# Editing a nanobody against a sulfurtransferase

The target is a sulfurtransferase.

Target sequence: MYGEEMTLADLERDNNGYLKDLNEWNEDIAVELSKEEGITLTDDSFKLINFLRNEYINNNANQPNERNMVKSLKDDWKGKLSTKELYVLFPKGPAKQAGKIAGLPETKRKGGY

Starting nanobody, numbered sequentially rather than by an antibody scheme: EVQLVESGGGLVQPGGSLRLSCAASGRTFRAYLTGWFRQAPGQEREFVALIDKDSDDADYSDSAKGRFTISRDNAKNTVYLQMNSLKPEDTGVYFCAALDDEDGTLDYWGQGTQVTVSS

All structures and binding outcomes here are computed predictions, not measurements.

## CDR2 and the target's lysines

Problem: The starting design is the first template. Its Asp52, in CDR2, forms salt bridges with target Lys80 and Lys84 and rests against Lys84. What does Asp52Leu do?

Solution: The variant is a poorer predicted binder and cannot be placed reliably on the target. Leucine is similar in size but uncharged, so the lost attraction to the lysines is the likely cause.

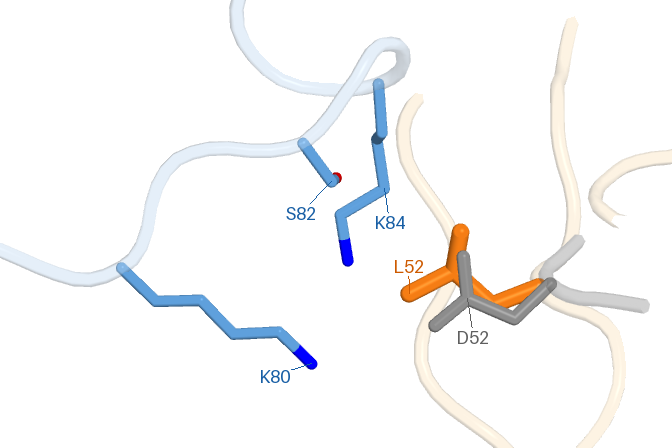
Asp52Leu beside target Lys80, Ser82 and Lys84, with the old side chain gray, the new one orange and target residues blue. Each close-up shows one of several predicted models, with close polar atoms joined by dashes; a bond that most other predictions lack is treated as absent in the text.

Problem: Methionine is longer and more flexible. How does Asp52Met fare in place of the same salt bridges?

Solution: This too is a poorer predicted binder, with an uncertain pose. Flexibility apparently does not make up for the missing charge.

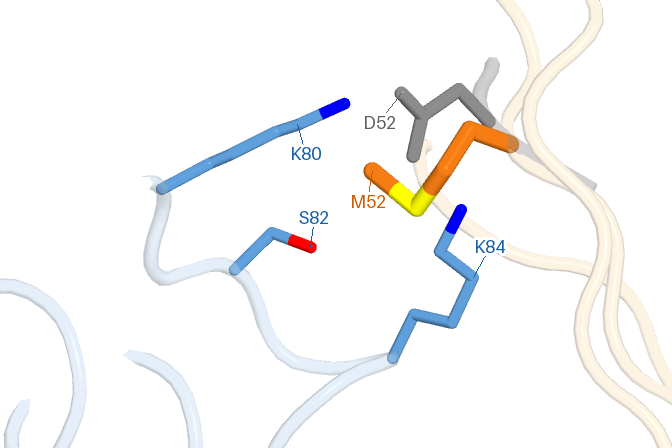
Asp52Met with target Lys80, Ser82 and Lys84.

Problem: Asp52Trp replaces the lysine-pairing aspartate with a large ring, while Leu99Val shortens a CDR3 residue lying against target Tyr87. What do they do together?

Solution: They give a poorer predicted binder with no dependable pose. Losing Asp52 plausibly contributes, though this variant cannot separate the edits. The template stays unchanged.

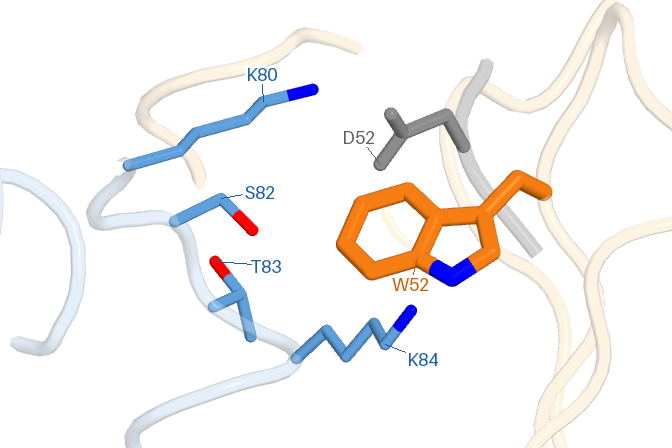
Asp52Trp with target Lys80, Ser82, Thr83 and Lys84.

## CDR3 near target Thr83 and Arg67

Problem: Binder Asp101, in CDR3, hydrogen-bonds to target Thr83. What follows from Asp101Leu?

Solution: A poorer predicted binder results, and its placement is unclear. Leucine cannot make that hydrogen bond, but the cost could equally come from putting a bulky, greasy group in a polar spot.

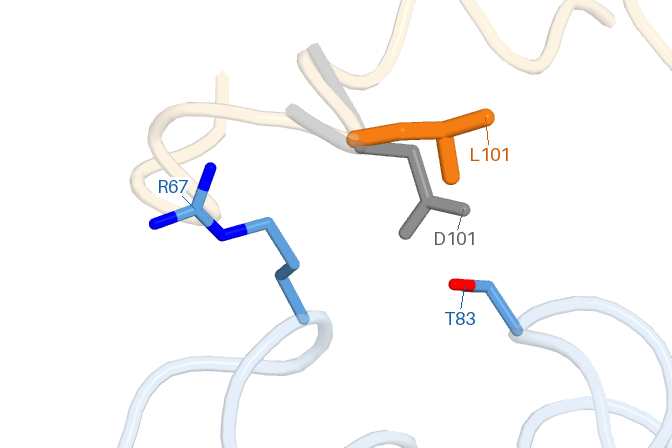
Asp101Leu with target Arg67 and Thr83.

Problem: Further along CDR3, Thr105 only grazes target Asn65. What is the effect of Thr105Asp?

Solution: The variant is a better predicted binder and becomes the template. Asp105 makes just a light contact with target Arg67, so the gain may reflect general attraction between the acid and that positive side chain.

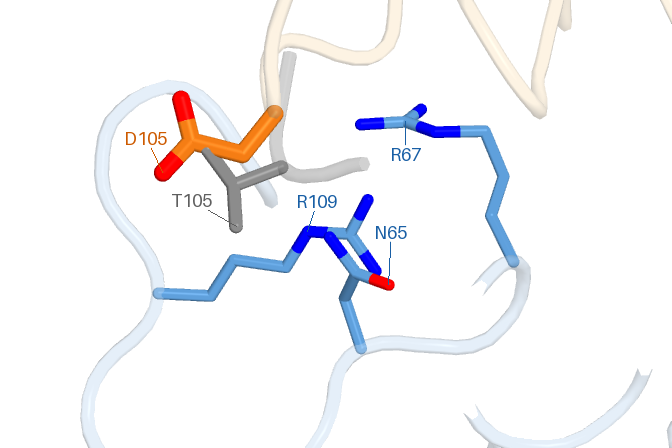
Thr105Asp with target Asn65, Arg67 and Arg109.

## Around the target helix bearing Lys84 and Tyr87

Problem: Binder Leu50, in CDR2, nestles against target Lys84 and Tyr87. Does changing to its isomer, Leu50Ile, matter?

Solution: It does, giving a poorer predicted binder. Ile50 still meets Lys84 but loses Tyr87, probably because branching closer to the backbone moves its bulk away from the ring.

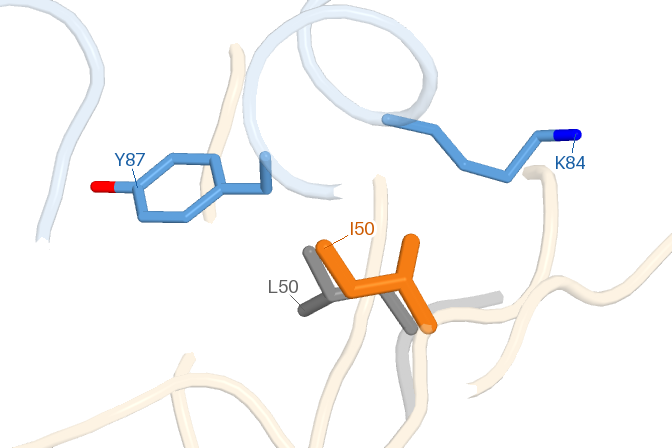
Leu50Ile with target Lys84 and Tyr87.

Problem: Binder Leu33, in CDR1, lies against target Thr83 and Lys84. How does the same exchange, Leu33Ile, play out here?

Solution: It yields a better predicted binder, and Ile33 joins Asp105 in the template. Ile33 keeps the Lys84 contact and gives up Thr83, which does not by itself explain the gain. The same exchange can evidently act differently at different sites.

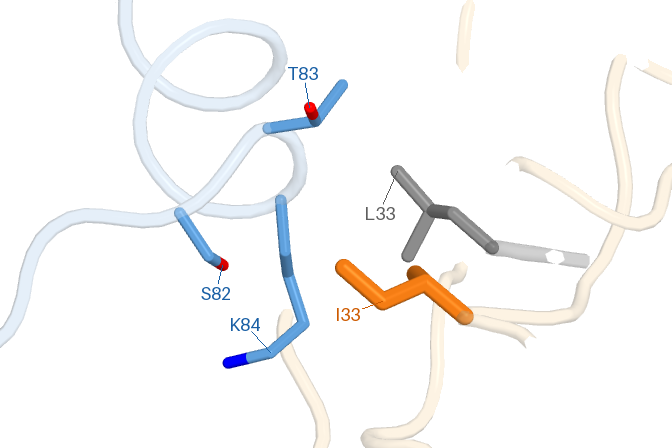
Leu33Ile with target Ser82, Thr83 and Lys84.

Problem: In this template, Asp105 leans on target Arg67 and forms a salt bridge with it, while Asp52 still pairs with target Lys80 and Lys84. What happens with Asp52Tyr plus Asp105Leu?

Solution: The variant is a much poorer predicted binder, without a trustworthy pose. Removing acids from separate positive patches probably explains this, though each edit's share is unknown.

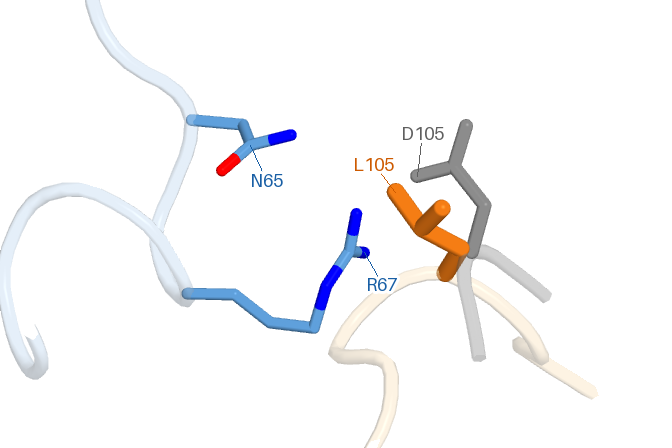
Asp105Leu near target Asn65 and Arg67, with the variant laid onto the template's pose.

Problem: Binder Ile33 touches target Lys84, and binder Leu50 touches Lys84 and Tyr87. What comes of shrinking both with Ile33Val and Leu50Thr?

Solution: The pair makes a far poorer predicted binder, and no reliable arrangement emerges. The shorter side chains may leave gaps against the helix, and threonine adds polarity, but neither edit is tested alone.

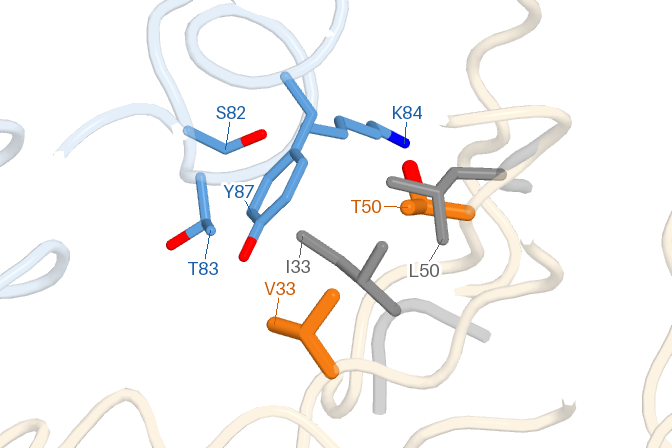
Leu50Thr and Ile33Val with target Ser82, Thr83, Lys84 and Tyr87.

Problem: Binder Leu99 sits against target Tyr87. What does Leu99Val do on its own?

Solution: It produces a poorer predicted binder. Val99 contacts target Thr83 instead, and binder Leu106 takes up contact with Tyr87. Binder Asp105 gains a hydrogen bond to the backbone of target Glu66 but also approaches its negative charge. Valine seems too short for leucine's role, and the loop's adjustment apparently falls short.

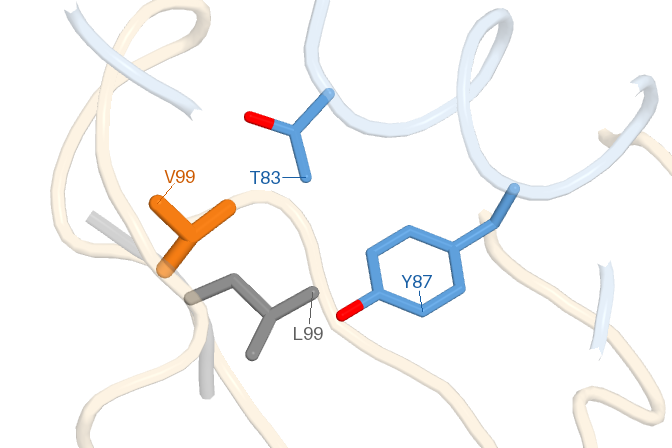
Leu99Val with target Thr83 and Tyr87.

Problem: Binder Ala58, in CDR2, has no consistent contact with the target. What does enlarging it through Ala58Leu bring?

Solution: The result is a much poorer predicted binder. Leu58 merely brushes target Lys84, while binder Ile33 gains contact with target Thr83 and binder Asp57 a salt bridge with target Lys80. These contacts do not explain the drop; the added bulk might strain CDR2.

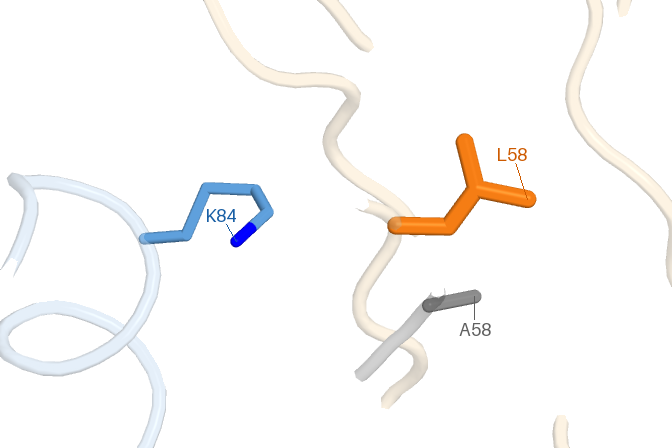
Ala58Leu with target Lys84.

Problem: Leu50Asn puts an amide of similar shape where the binder's leucine meets target Lys84 and Tyr87. How does it compare?

Solution: It is a far poorer predicted binder, with no well-defined pose. Together with the isoleucine and threonine variants, this suggests that the site needs both leucine's shape and its nonpolar surface, which suit a tyrosine ring and a lysine's hydrocarbon stem.

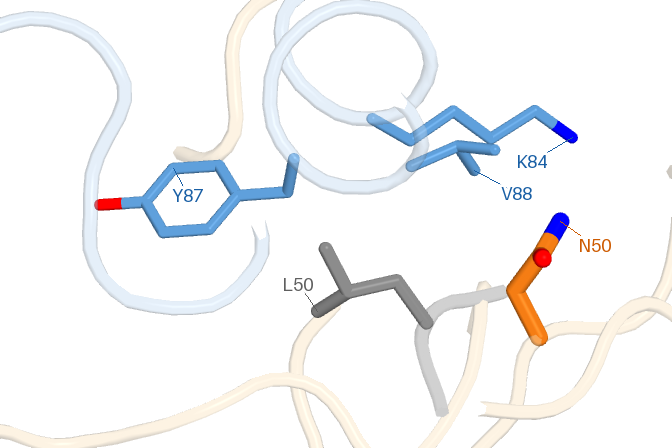
Leu50Asn with target Lys84, Tyr87 and Val88.

## CDR1 and the acidic stretch of CDR3

Problem: Binder Thr34, in CDR1, makes no lasting target contact, and Asp100, in CDR3, only skims target Arg67. What do Thr34Ser and Asp100Ser do together?

Solution: They make a better predicted binder, and both enter the template. Ser34 stays out of contact, while Ser100 hydrogen-bonds to Arg67 through its backbone. A smaller side chain may let CDR3 settle against the arginine, but an indirect contribution from Ser34 cannot be excluded.

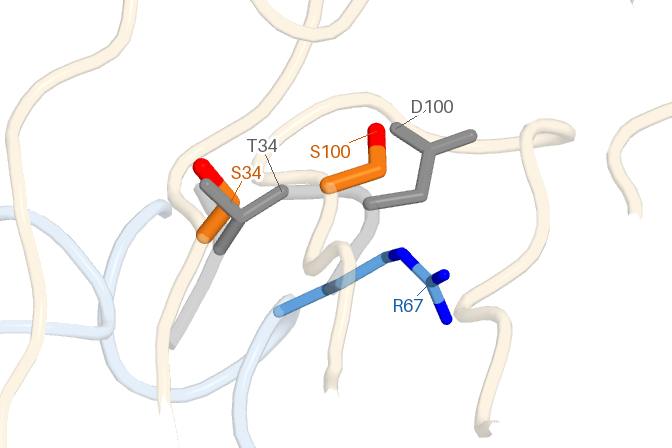
Asp100Ser and Thr34Ser with target Arg67.

Problem: The template's Asp103, in CDR3, forms a salt bridge with target Lys71. What does Asp103Pro change?

Solution: The variant is about as good a predicted binder, so Asp103 stays. Pro103 rests against Lys71, binder Leu99 gains contact with target Thr83, and binder Glu102 loses its backbone hydrogen bond to target Arg67. New packing may offset the lost polar interactions.

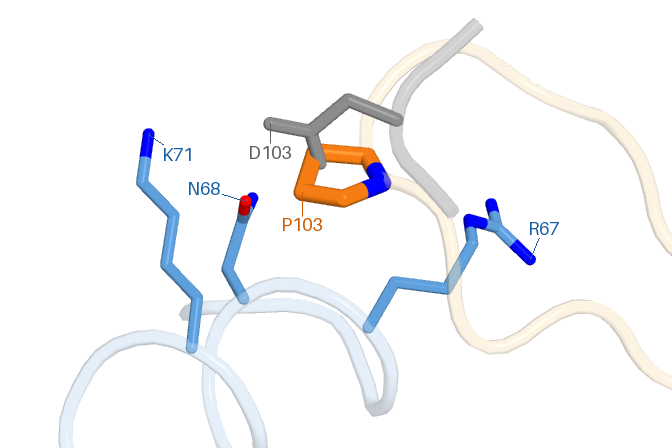
Asp103Pro with target Arg67, Asn68 and Lys71.

Problem: Binder Arg30, in CDR1, has no regular partner on the target. What happens when Arg30Gly removes its side chain?

Solution: Predicted binding is essentially unchanged, and the template is kept. Gly30 likewise stays clear of the target, suggesting that this position contributes little to the interface.

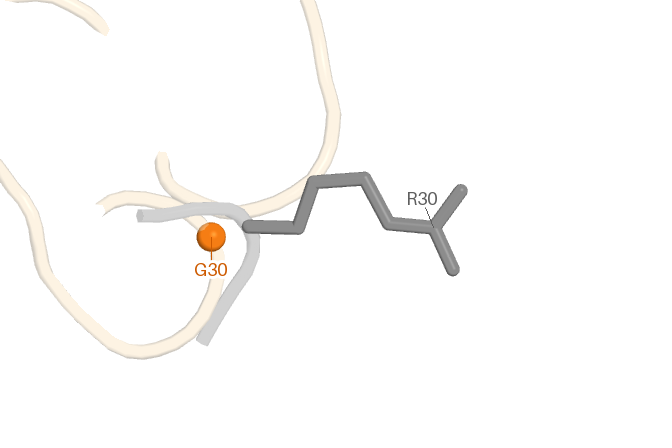
Arg30Gly, with no target residue near enough to be drawn.

Problem: Binder Asp101 still hydrogen-bonds to target Thr83. How does Asp101Thr fare?

Solution: It gives a comparable predicted binder and is not carried forward. Thr101 loses the bond and lightly touches target Arg67. The bond therefore looks dispensable in this template, and leucine's earlier cost may have come from its size or greasiness, although binder Asp107 now also sits near the like charge of target Glu66.

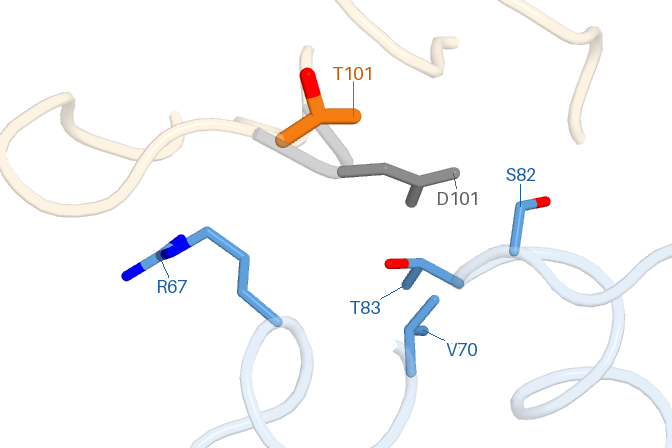
Asp101Thr with target Arg67, Val70, Ser82 and Thr83.

Problem: Binder Asp107, late in CDR3, forms a salt bridge with target Arg67. What is the effect of Asp107Ser?

Solution: The variant is neither a better nor a poorer predicted binder, and Asp107 remains. Ser107 scarcely reaches Arg67, while binder Leu99 picks up contact with target Thr83. The loop's backbone bonds to Arg67 may make this salt bridge redundant.

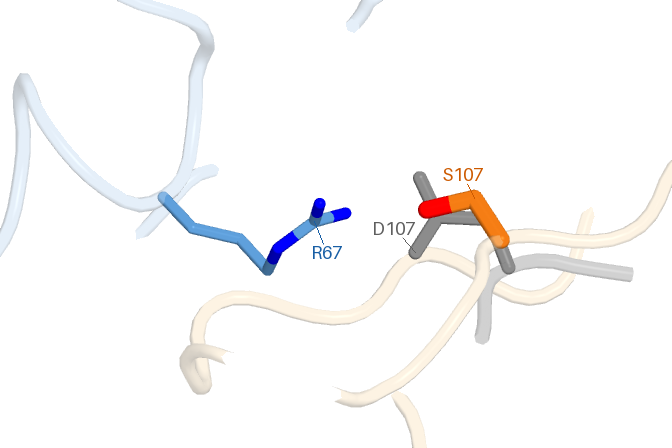
Asp107Ser with target Arg67.

## CDR1 against target Lys84

Problem: Binder Ile33 presses against target Lys84. What follows when Ile33Gly takes its side chain away?

Solution: A much poorer predicted binder results, in a shifted pose where Gly33 has no stable contact. Binder Leu99 trades target Tyr87 for Thr83, and binder Asp103 loses its salt bridge with target Lys71. The backbone of binder Gly104 bonds to Thr83, and binder Asp105 nears the like charge of target Glu66. Ile33 probably helps seat the whole nanobody.

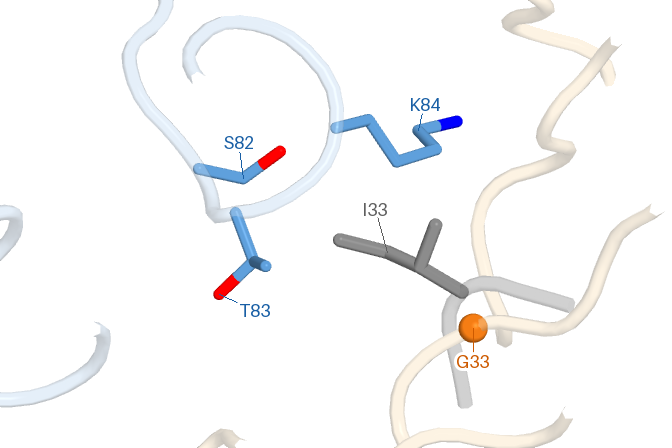
Ile33Gly with target Ser82, Thr83 and Lys84.

Problem: Ile33Tyr puts an aromatic ring where the isoleucine meets target Lys84. What does the larger side chain do?

Solution: This variant is also a far poorer predicted binder, even though Tyr33 lies against target Ser82, Thr83 and Lys84. Broader contact need not mean better fit, and the ring may be too bulky for the surrounding interface to settle well.

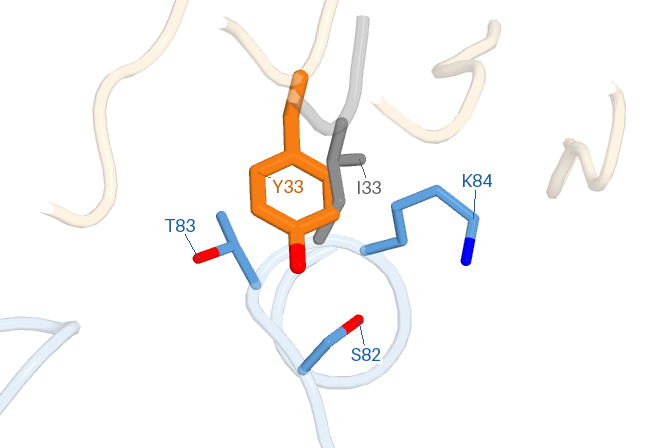
Ile33Tyr with target Ser82, Thr83 and Lys84.

## The whole interface

The best design carries Leu33Ile, Thr34Ser, Asp100Ser and Thr105Asp. It is a far better predicted binder than the starting nanobody, though confidence in its modelled interface is only moderate.

Final sequence: EVQLVESGGGLVQPGGSLRLSCAASGRTFRAYISGWFRQAPGQEREFVALIDKDSDDADYSDSAKGRFTISRDNAKNTVYLQMNSLKPEDTGVYFCAALSDEDGDLDYWGQGTQVTVSS

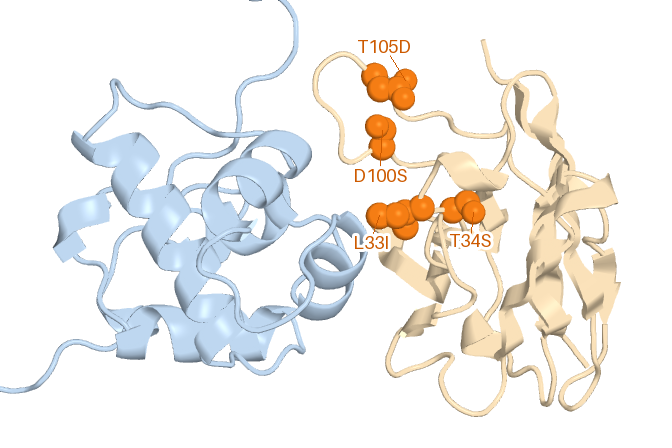
The final complex, with the target pale blue, the binder pale orange and side chains that differ from the start as orange spheres.

The predictions favor a binder that surrounds target Lys84 with acids and fitted nonpolar side chains. Binder Asp52, Asp57 and Asp59 all pair with this lysine, and Asp52 also reaches target Lys80. Every variant replacing Asp52 is a poorer predicted binder, though only nonpolar and aromatic replacements are tried.

Along the same helix, the preferred binder residues are Ile33 against target Lys84, Leu50 against Lys84 and Tyr87, and Leu99 against Tyr87. The binder's framework adds Phe37 and Phe47 around Tyr87, and Glu44 opposite target Lys96, but no edit tests these.

Near target Arg67 and Lys71, the predictions favor a polar, acidic CDR3 whose Ser100 and Glu102 offer backbone hydrogen bonds to Arg67. Binder Asp105 helps when introduced, although its salt bridge does not persist in the final design, and Ser100 is tested only alongside Ser34. Binder Asp101, Asp103 and Asp107 each tolerate a small neutral replacement.

The edits to avoid, by these predictions, are greasy residues at binder positions 52 and 101, glycine or tyrosine at 33, leucine at 58, and shorter, differently branched or polar substitutes for Leu50, along with valine in place of Leu99.